# Substitutions in a minibinder against gamma-glutamylcyclotransferase

One arginine stood out on the target, a bacterial gamma-glutamylcyclotransferase. It sat on a helix, where the starting minibinder surrounded it with acidic and hydrophobic side chains. All structures here were modelled, and computation, not experiment, decided whether a change strengthened binding, weakened it or left it alone.

Target sequence: MTLNVRHYFAYGSNMNALRVTKRGLQFVQVSSARLNGFALRFNKRSRMSPVSGRANIVQEAGSTVFGVLYQLAQPHEIVKMDRFEYAPIDYRRLIVEVMANGHAVASWTYFANDRVVDNSLVPQRSYLKHLLAGREYLPEEYVFDLESVVCSDN

Starting binder sequence: MDFIKGIDLEKLSEEELDKKIDALLYFINLISTIIEMIETGAIDSGVYSEEDYQNLKKTLKSLTDQNKKVLKVWVSKFKTEDDIDIV

Structure prediction before any mutation:
Amino acid sequence: MTLNVRHYFAYGSNMNALRVTKRGLQFVQVSSARLNGFALRFNKRSRMSPVSGRANIVQEAGSTVFGVLYQLAQPHEIVKMDRFEYAPIDYRRLIVEVMANGHAVASWTYFANDRVVDNSLVPQRSYLKHLLAGREYLPEEYVFDLESVVCSDN
Amino acid sequence: MDFIKGIDLEKLSEEELDKKIDALLYFINLISTIIEMIETGAIDSGVYSEEDYQNLKKTLKSLTDQNKKVLKVWVSKFKTEDDIDIV
Repeated sequence: MTLNVRHYFAYGSNMNALRVTKRGLQFVQVSSARLNGFALRFNKRSRMSPVSGRANIVQEAGSTVFGVLYQLAQPHEIVKMDRFEYAPIDYRRLIVEVMANGHAVASWTYFANDRVVDNSLVPQRSYLKHLLAGREYLPEEYVFDLESVVCSDN
Repeated sequence: MDFIKGIDLEKLSEEELDKKIDALLYFINLISTIIEMIETGAIDSGVYSEEDYQNLKKTLKSLTDQNKKVLKVWVSKFKTEDDIDIV
């Protein structure tokens, strides 16, 4: 039963804990985590700026997504984020297994629905900066890769 | 189950729209979970009829359509680019 999942894996701008706190997400712990077998893309068409890409993750053997793991204050706390992700219309929420502190942890995360995916897009620099705000939780190699992402306005 | 019947969404405050979204998302997530359990075999087929299953799907579609209408107004009136698609 997925009703007791108490973790949320953020890989995009929600790696900036100030953003999720502003949206009212209540959590008791923040840690580093990784999702094996996926790759970070910026291929979700921004709803309000559709020439720009927002973060998404796609299956890719051999790749790893690094991110921030929130331990939520209670079950179902994640539902508070759904409206900001325009879910389930643009993003849908699924459970994945992430690795954190040597342990497998079941976690909610968001996937873009195929109809809003466009692989030609690049992010805005201002959006990317929110991912970089989570750098203390990320490997330095991953941070370097994020800093190298081509942006539409820089 | 109709959370927006007879309501002019454009006249609602942000707080009133948030409450509508809360209710809609609660039931959408609950019904979606039940449907997934049926489709994966986690719920024994002897517990429900084909009509029950079809009614759940119809209800989910109705709630999803309602939520789309509420979200559209909520976004247009009260949100900016920085508020949406943040993952």

That arginine was Arg83. The binder's first helix offered it Asp18, Ile21 and Asp22, and the second added Leu71 and Trp74. The binder's C-terminal tail, Glu81 to Val87, ran past the target's Arg19, Arg23, Lys44 and Arg54 and ended among tyrosines. Each mutant was compared with the template, the best design up to that point.

## L71I

L71I, in the second helix, was predicted to impair binding severely. Like leucine, isoleucine lay against the target's Arg83 and Tyr86, and although contacts shifted elsewhere, they offered no clear explanation. Branching next to the backbone may have suited this helical position poorly.

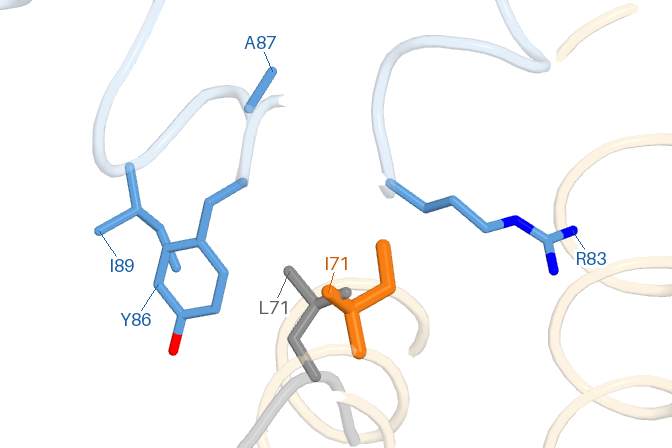
L71I near the target's Arg83 and Tyr86, with the old side chain gray, the new one orange and target residues blue, as in all close-ups. Throughout, dashed lines are the polar contacts of just the one model drawn; the discussion ignores those that don't recur across predictions.

## L25I

The L25I mutant was inferior by the score. Leu25, in the first helix, had touched the target's Val79 and Asp82, whereas isoleucine reached only Val79. Leucine carries its branch farther out, which probably let it cover more of the target helix.

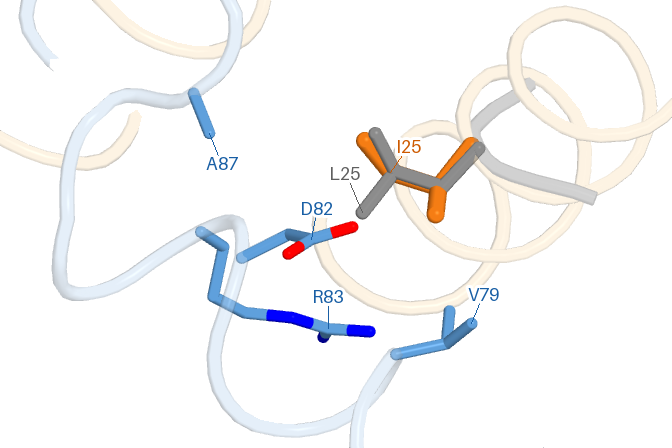
L25I beside the target's Val79 and Asp82.

## D22E+V87I

Together, D22E and V87I were predicted to destabilize the complex. Asp22 had formed a salt bridge with the target's Arg83, which the longer glutamate only grazed. Ile87 kept valine's packing against the target's Tyr11, Ala55, Glu85, Tyr91 and Tyr110, but lost the backbone hydrogen bond to Gly12. Either substitution could have been responsible.

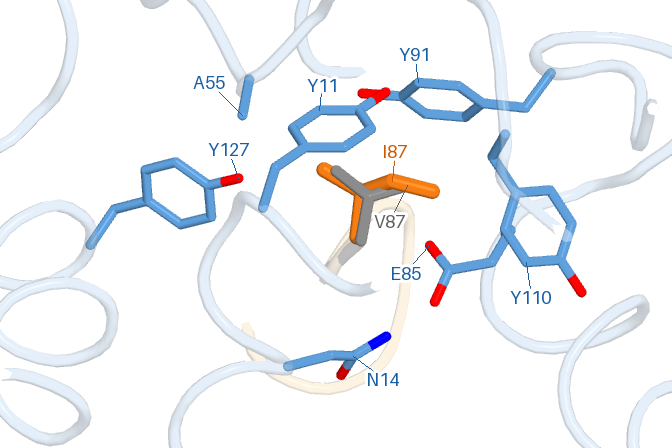
V87I among the target's Tyr11, Ala55, Glu85, Tyr91 and Tyr110.

## M37K

M37K left predicted binding about unchanged. Met37, in the first helix, had only brushed the target's Met1, and lysine found no lasting partner. The position seemed too peripheral to matter much, and the starting design remained the template.

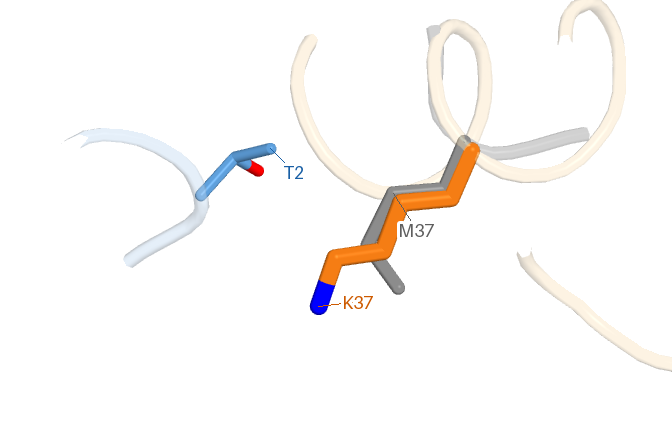
M37K near the target's Thr2, with the old binder superimposed on the new pose.

## L25P+V87K

The L25P+V87K mutant was far inferior by the score. It could not be placed reliably on the target, so its contacts were unknown. Proline tends to break helices, and lysine brought length and charge to valine's largely hydrophobic pocket, so both were plausible causes.

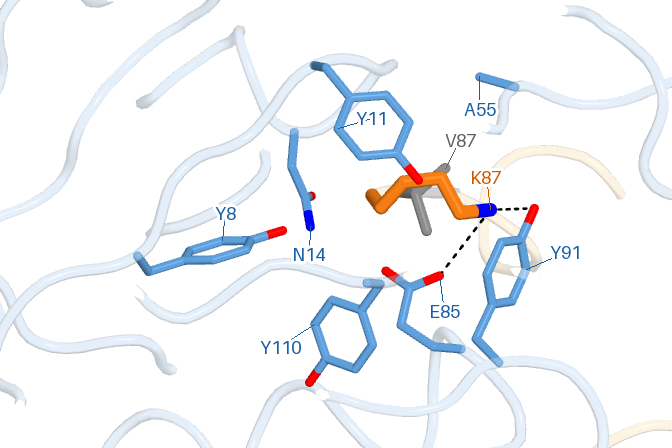
V87K with the target's Tyr11, Glu85, Tyr91 and Tyr110.

## I86Y

I86Y, in the tail, was predicted to impair binding greatly. Ile86 had rested against the target's Asn14, Arg23 and Phe84. Tyrosine gained hydrogen bonds to the target's Arg19 and Arg23, but gave up the Phe84 contact and a backbone bond to Asn14. The new bonds evidently did not compensate, perhaps because the large polar ring fitted awkwardly.

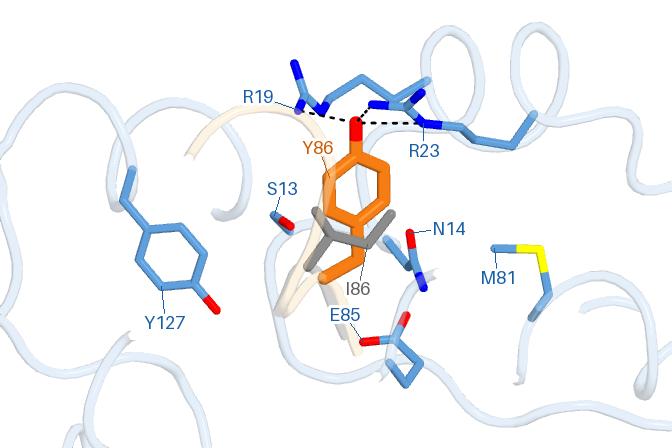
I86Y beside the target's Asn14, Arg19 and Arg23.

## V87L

V87L was predicted to destabilize the complex sharply. Valine's close packing among the target's tyrosines gave way to an uncertain binding mode. Since leucine is also hydrophobic, size or shape was the likely problem.

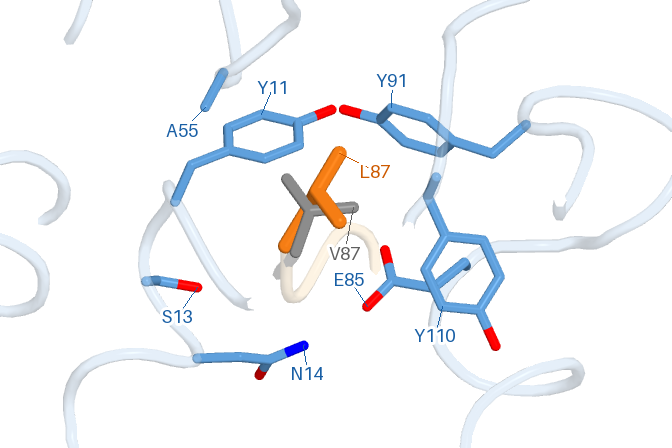
V87L among the target's Tyr11, Ala55, Tyr91 and Tyr110.

## D22R+K68N

Combining D22R with K68N gave a mutant far inferior by the score, with no dependable pose. Arginine replaced the binder's salt-bridging aspartate with a charge that should repel the target's Arg83. Asparagine shortened a second-helix side chain that had leaned on the target's Ile89. Their effects could not be separated.

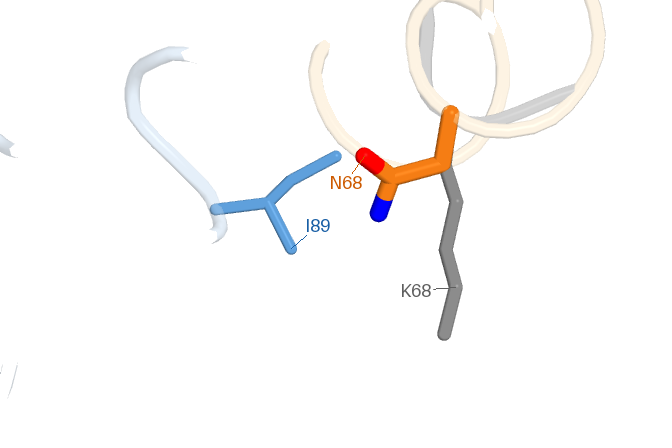
K68N near the target's Ile89, with the mutant superimposed on the template's pose.

## I86A

I86A was predicted roughly to preserve binding, and the template stayed. Alanine lost the packing against the target's Asn14, Arg23 and Phe84, yet its backbone still hydrogen-bonded to Ser13 and Glu85. The main chain therefore seemed to do much of the work here, making a small side chain easier to accommodate than tyrosine.

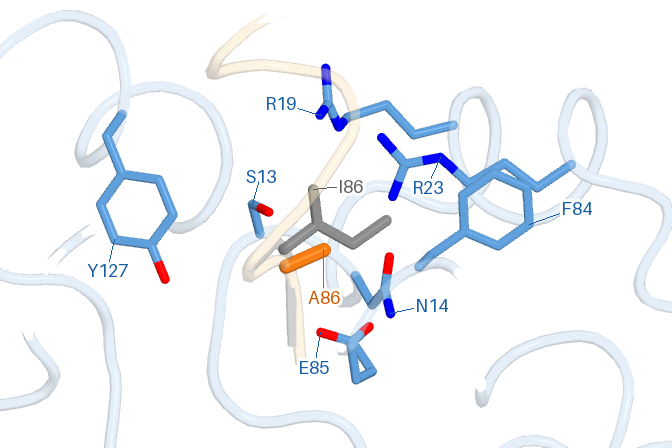
I86A near the target's Ser13, Asn14, Arg23 and Glu85.

## I84W

With I84W, binding was predicted to be heavily impaired. Ile84 of the tail had nestled against the target's Met48 and Phe84, with its backbone bonded to Arg54. The mutant yielded no trustworthy arrangement, possibly because the indole ring was too bulky for the space.

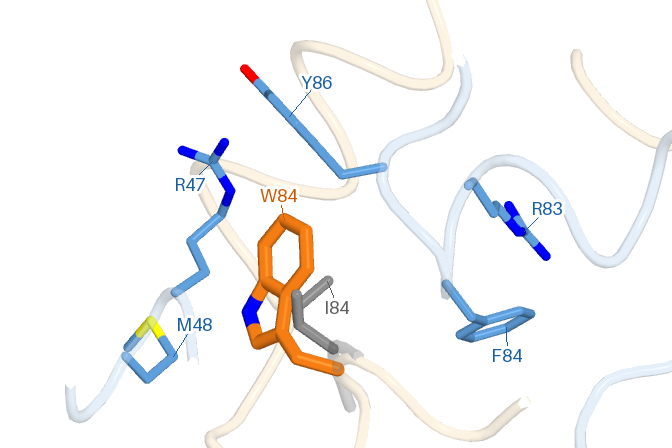
I84W beside the target's Met48, Phe84 and Tyr86.

## V87F

The V87F mutant was far inferior by the score, and its placement was again uncertain. An aromatic ring might seem a natural partner for the target's tyrosines, but every larger residue tried here, alone or in a pair, had fared worse. This suggested a pocket with little room beyond valine.

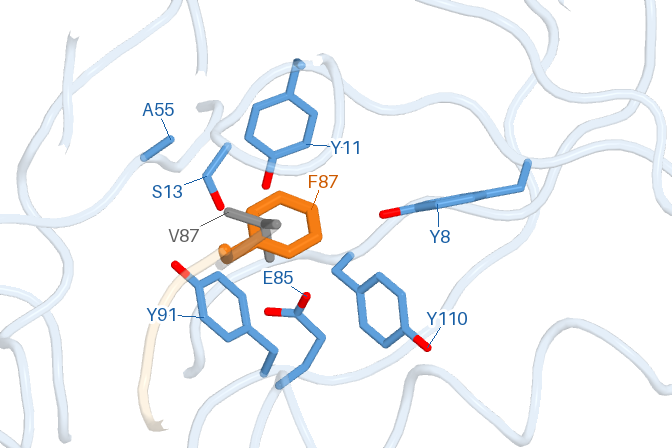
V87F among the target's Tyr11, Tyr91 and Tyr110.

## E81D+I86L

E81D+I86L was predicted to improve binding and became the template. The shorter Asp81 kept the salt bridge to the target's Arg54 and traded a hydrogen bond with Gln124 for bonds to Ser46 and Ser49. It also touched the target's Met48 and bonded to Arg54 through its backbone.

Leu86 still lay against the target's Asn14 and Arg23, while its backbone lost the bond to Asn14 and gained one to Tyr127. The tail may have been better seated, but neither substitution was tested alone.

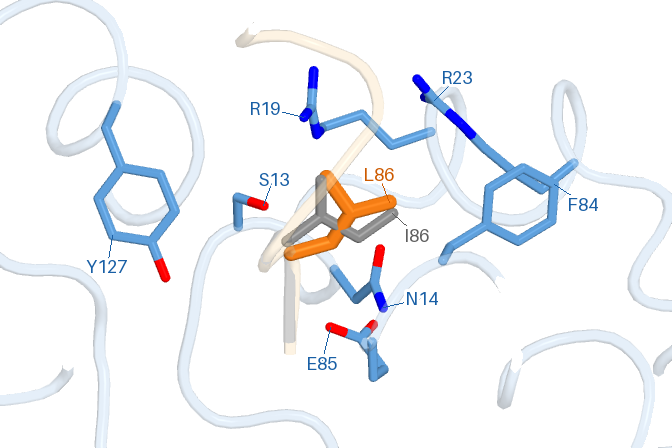
I86L with the target's Ser13, Asn14, Arg23 and Tyr127.

## V75T

V75T was predicted to stabilize the complex and was carried forward. Val75, in the second helix, had made nonpolar contact with the target's Met48 and Tyr86. Threonine, similar in shape but bearing a hydroxyl, kept the Met48 contact and hydrogen-bonded to Tyr86, a likely source of the gain. The binder's Asn29 also formed hydrogen bonds to the target's Asp82 and Arg93.

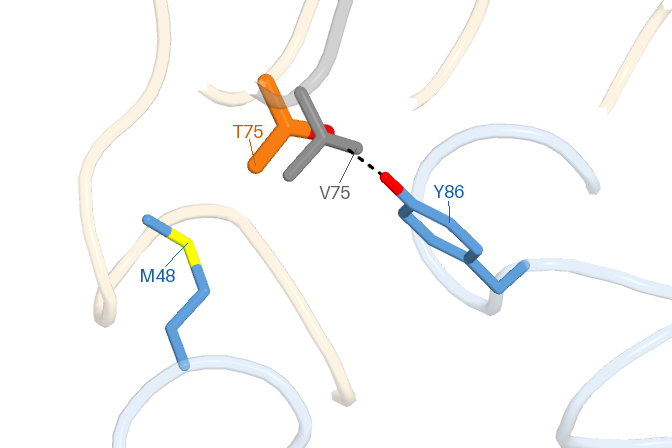
V75T beside the target's Met48 and Tyr86.

## I84Y

I84Y was predicted to impair binding markedly. In this template, Ile84 touched the target's Met48 and Tyr86, and tyrosine added Arg47 and Phe84. However, the binder's helices lost contacts with the target's Asp82, Tyr86 and Pro88. As with tryptophan, bulk seemed the likely difficulty, with the ring perhaps nudging the helices away.

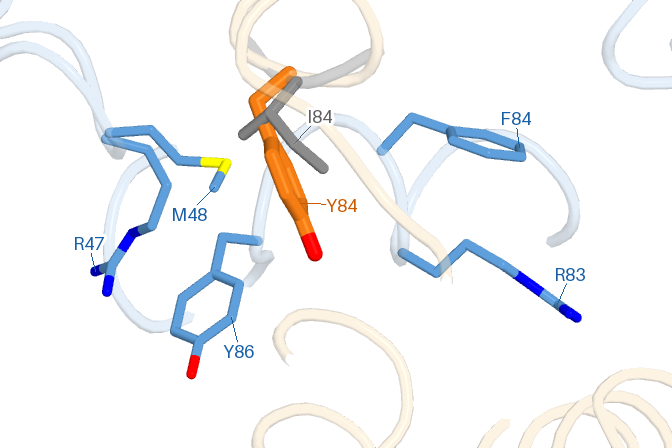
I84Y among the target's Arg47, Met48, Phe84 and Tyr86.

## T64I

The T64I mutant was superior by the score and became the template. Thr64, in the second helix, had touched the target's Pro88. Isoleucine covered both Pro88 and Ile89, and the binder's Ile28 now reached Pro88 too. A larger, nonpolar side chain presumably matched this hydrophobic loop better.

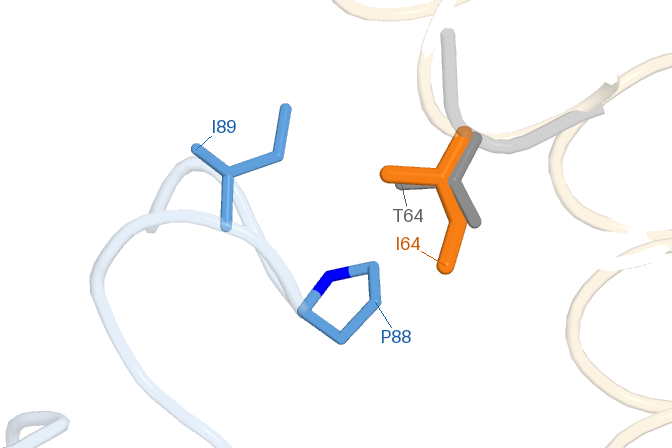
T64I beside the target's Pro88 and Ile89.

## K72F

K72F made no appreciable difference to predicted binding and was not kept. Lys72, in the second helix, had skimmed the target's Arg47 and Tyr86, and phenylalanine only skimmed Tyr86. Added hydrophobicity apparently achieved little without a surface in close reach.

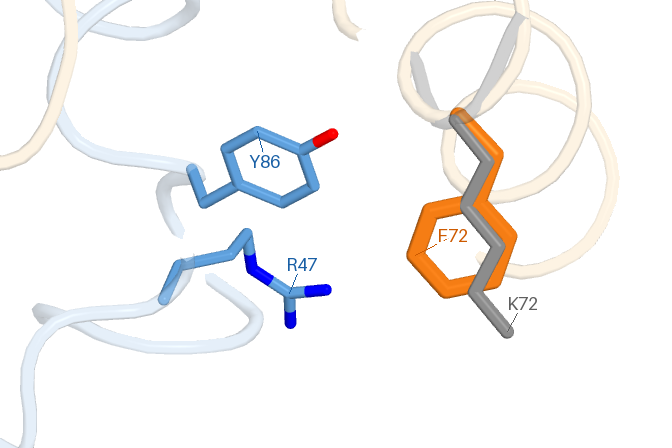
K72F near the target's Arg47 and Tyr86.

## K79L+L86N

K79L+L86N was predicted to destabilize the complex strongly. Leu79, in the loop leading to the tail, settled against the target's Phe84, which lysine had hardly reached. Asn86 hydrogen-bonded to the target's Ser13 and Arg19, but lost leucine's packing on Asn14, Arg23 and Phe84. The binder's Thr75 also lost its bond to the target's Tyr86.

Alanine had shed the same packing harmlessly, so a poorly suited polar group at binder position 86 was a likelier explanation, as with tyrosine. K79L could not be ruled out.

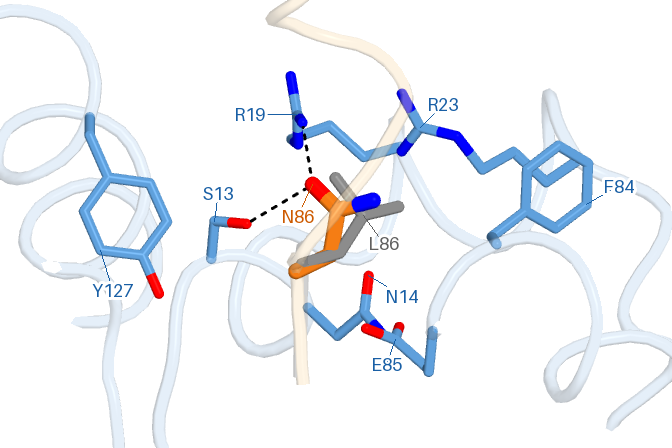
L86N near the target's Ser13, Arg19 and Arg23.

## The resulting design

The best design carried T64I+V75T+E81D+I86L. It was far superior to the starting binder by the score, and its interface was predicted with confidence.

Final binder sequence: MDFIKGIDLEKLSEEELDKKIDALLYFINLISTIIEMIETGAIDSGVYSEEDYQNLKKTLKSLIDQNKKVLKVWTSKFKTDDDIDLV

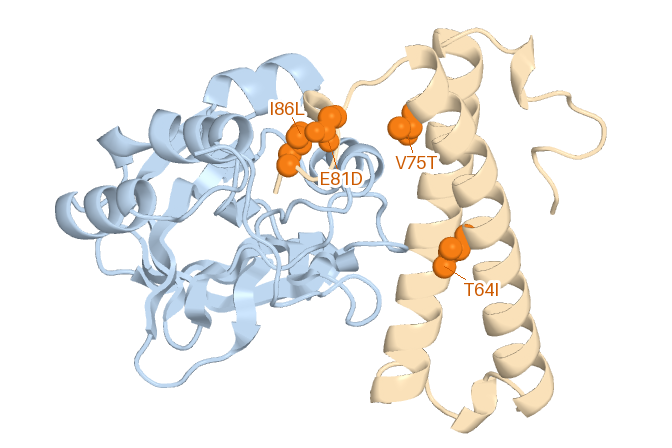
The final complex, with the target pale blue, the binder pale orange and side chains that differ from the start shown as orange spheres.

## What this target wants from a binder

The predictions favored a tail anchored by backbone hydrogen bonds and compact aliphatic side chains: Ile84, Leu86 and Val87, with alanine tolerated at 86. The tail's acidic residues complemented the target's Arg19, Arg23, Lys44 and Arg54. Asp81 and Leu86 were supported only as a pair.

On the binder's helices, the favored designs kept Asp18, Ile21, Asp22, Leu71 and Trp74 around the target's Arg83, and Leu25 against its Val79 and Asp82. They gained from a small hydroxyl-bearing residue at 75, facing the target's Tyr86, and a hydrophobic one at 64, facing its Pro88 and Ile89. The substitutions at peripheral binder positions 37 and 72 changed little.

The predictions argued against anything larger than valine at binder position 87, aromatic rings at 84, tyrosine at 86, and isoleucine at 25 or 71. Proline at 25, replacements of Asp22 or Lys68, and K79L or L86N were also suspect, although each was seen only alongside another substitution.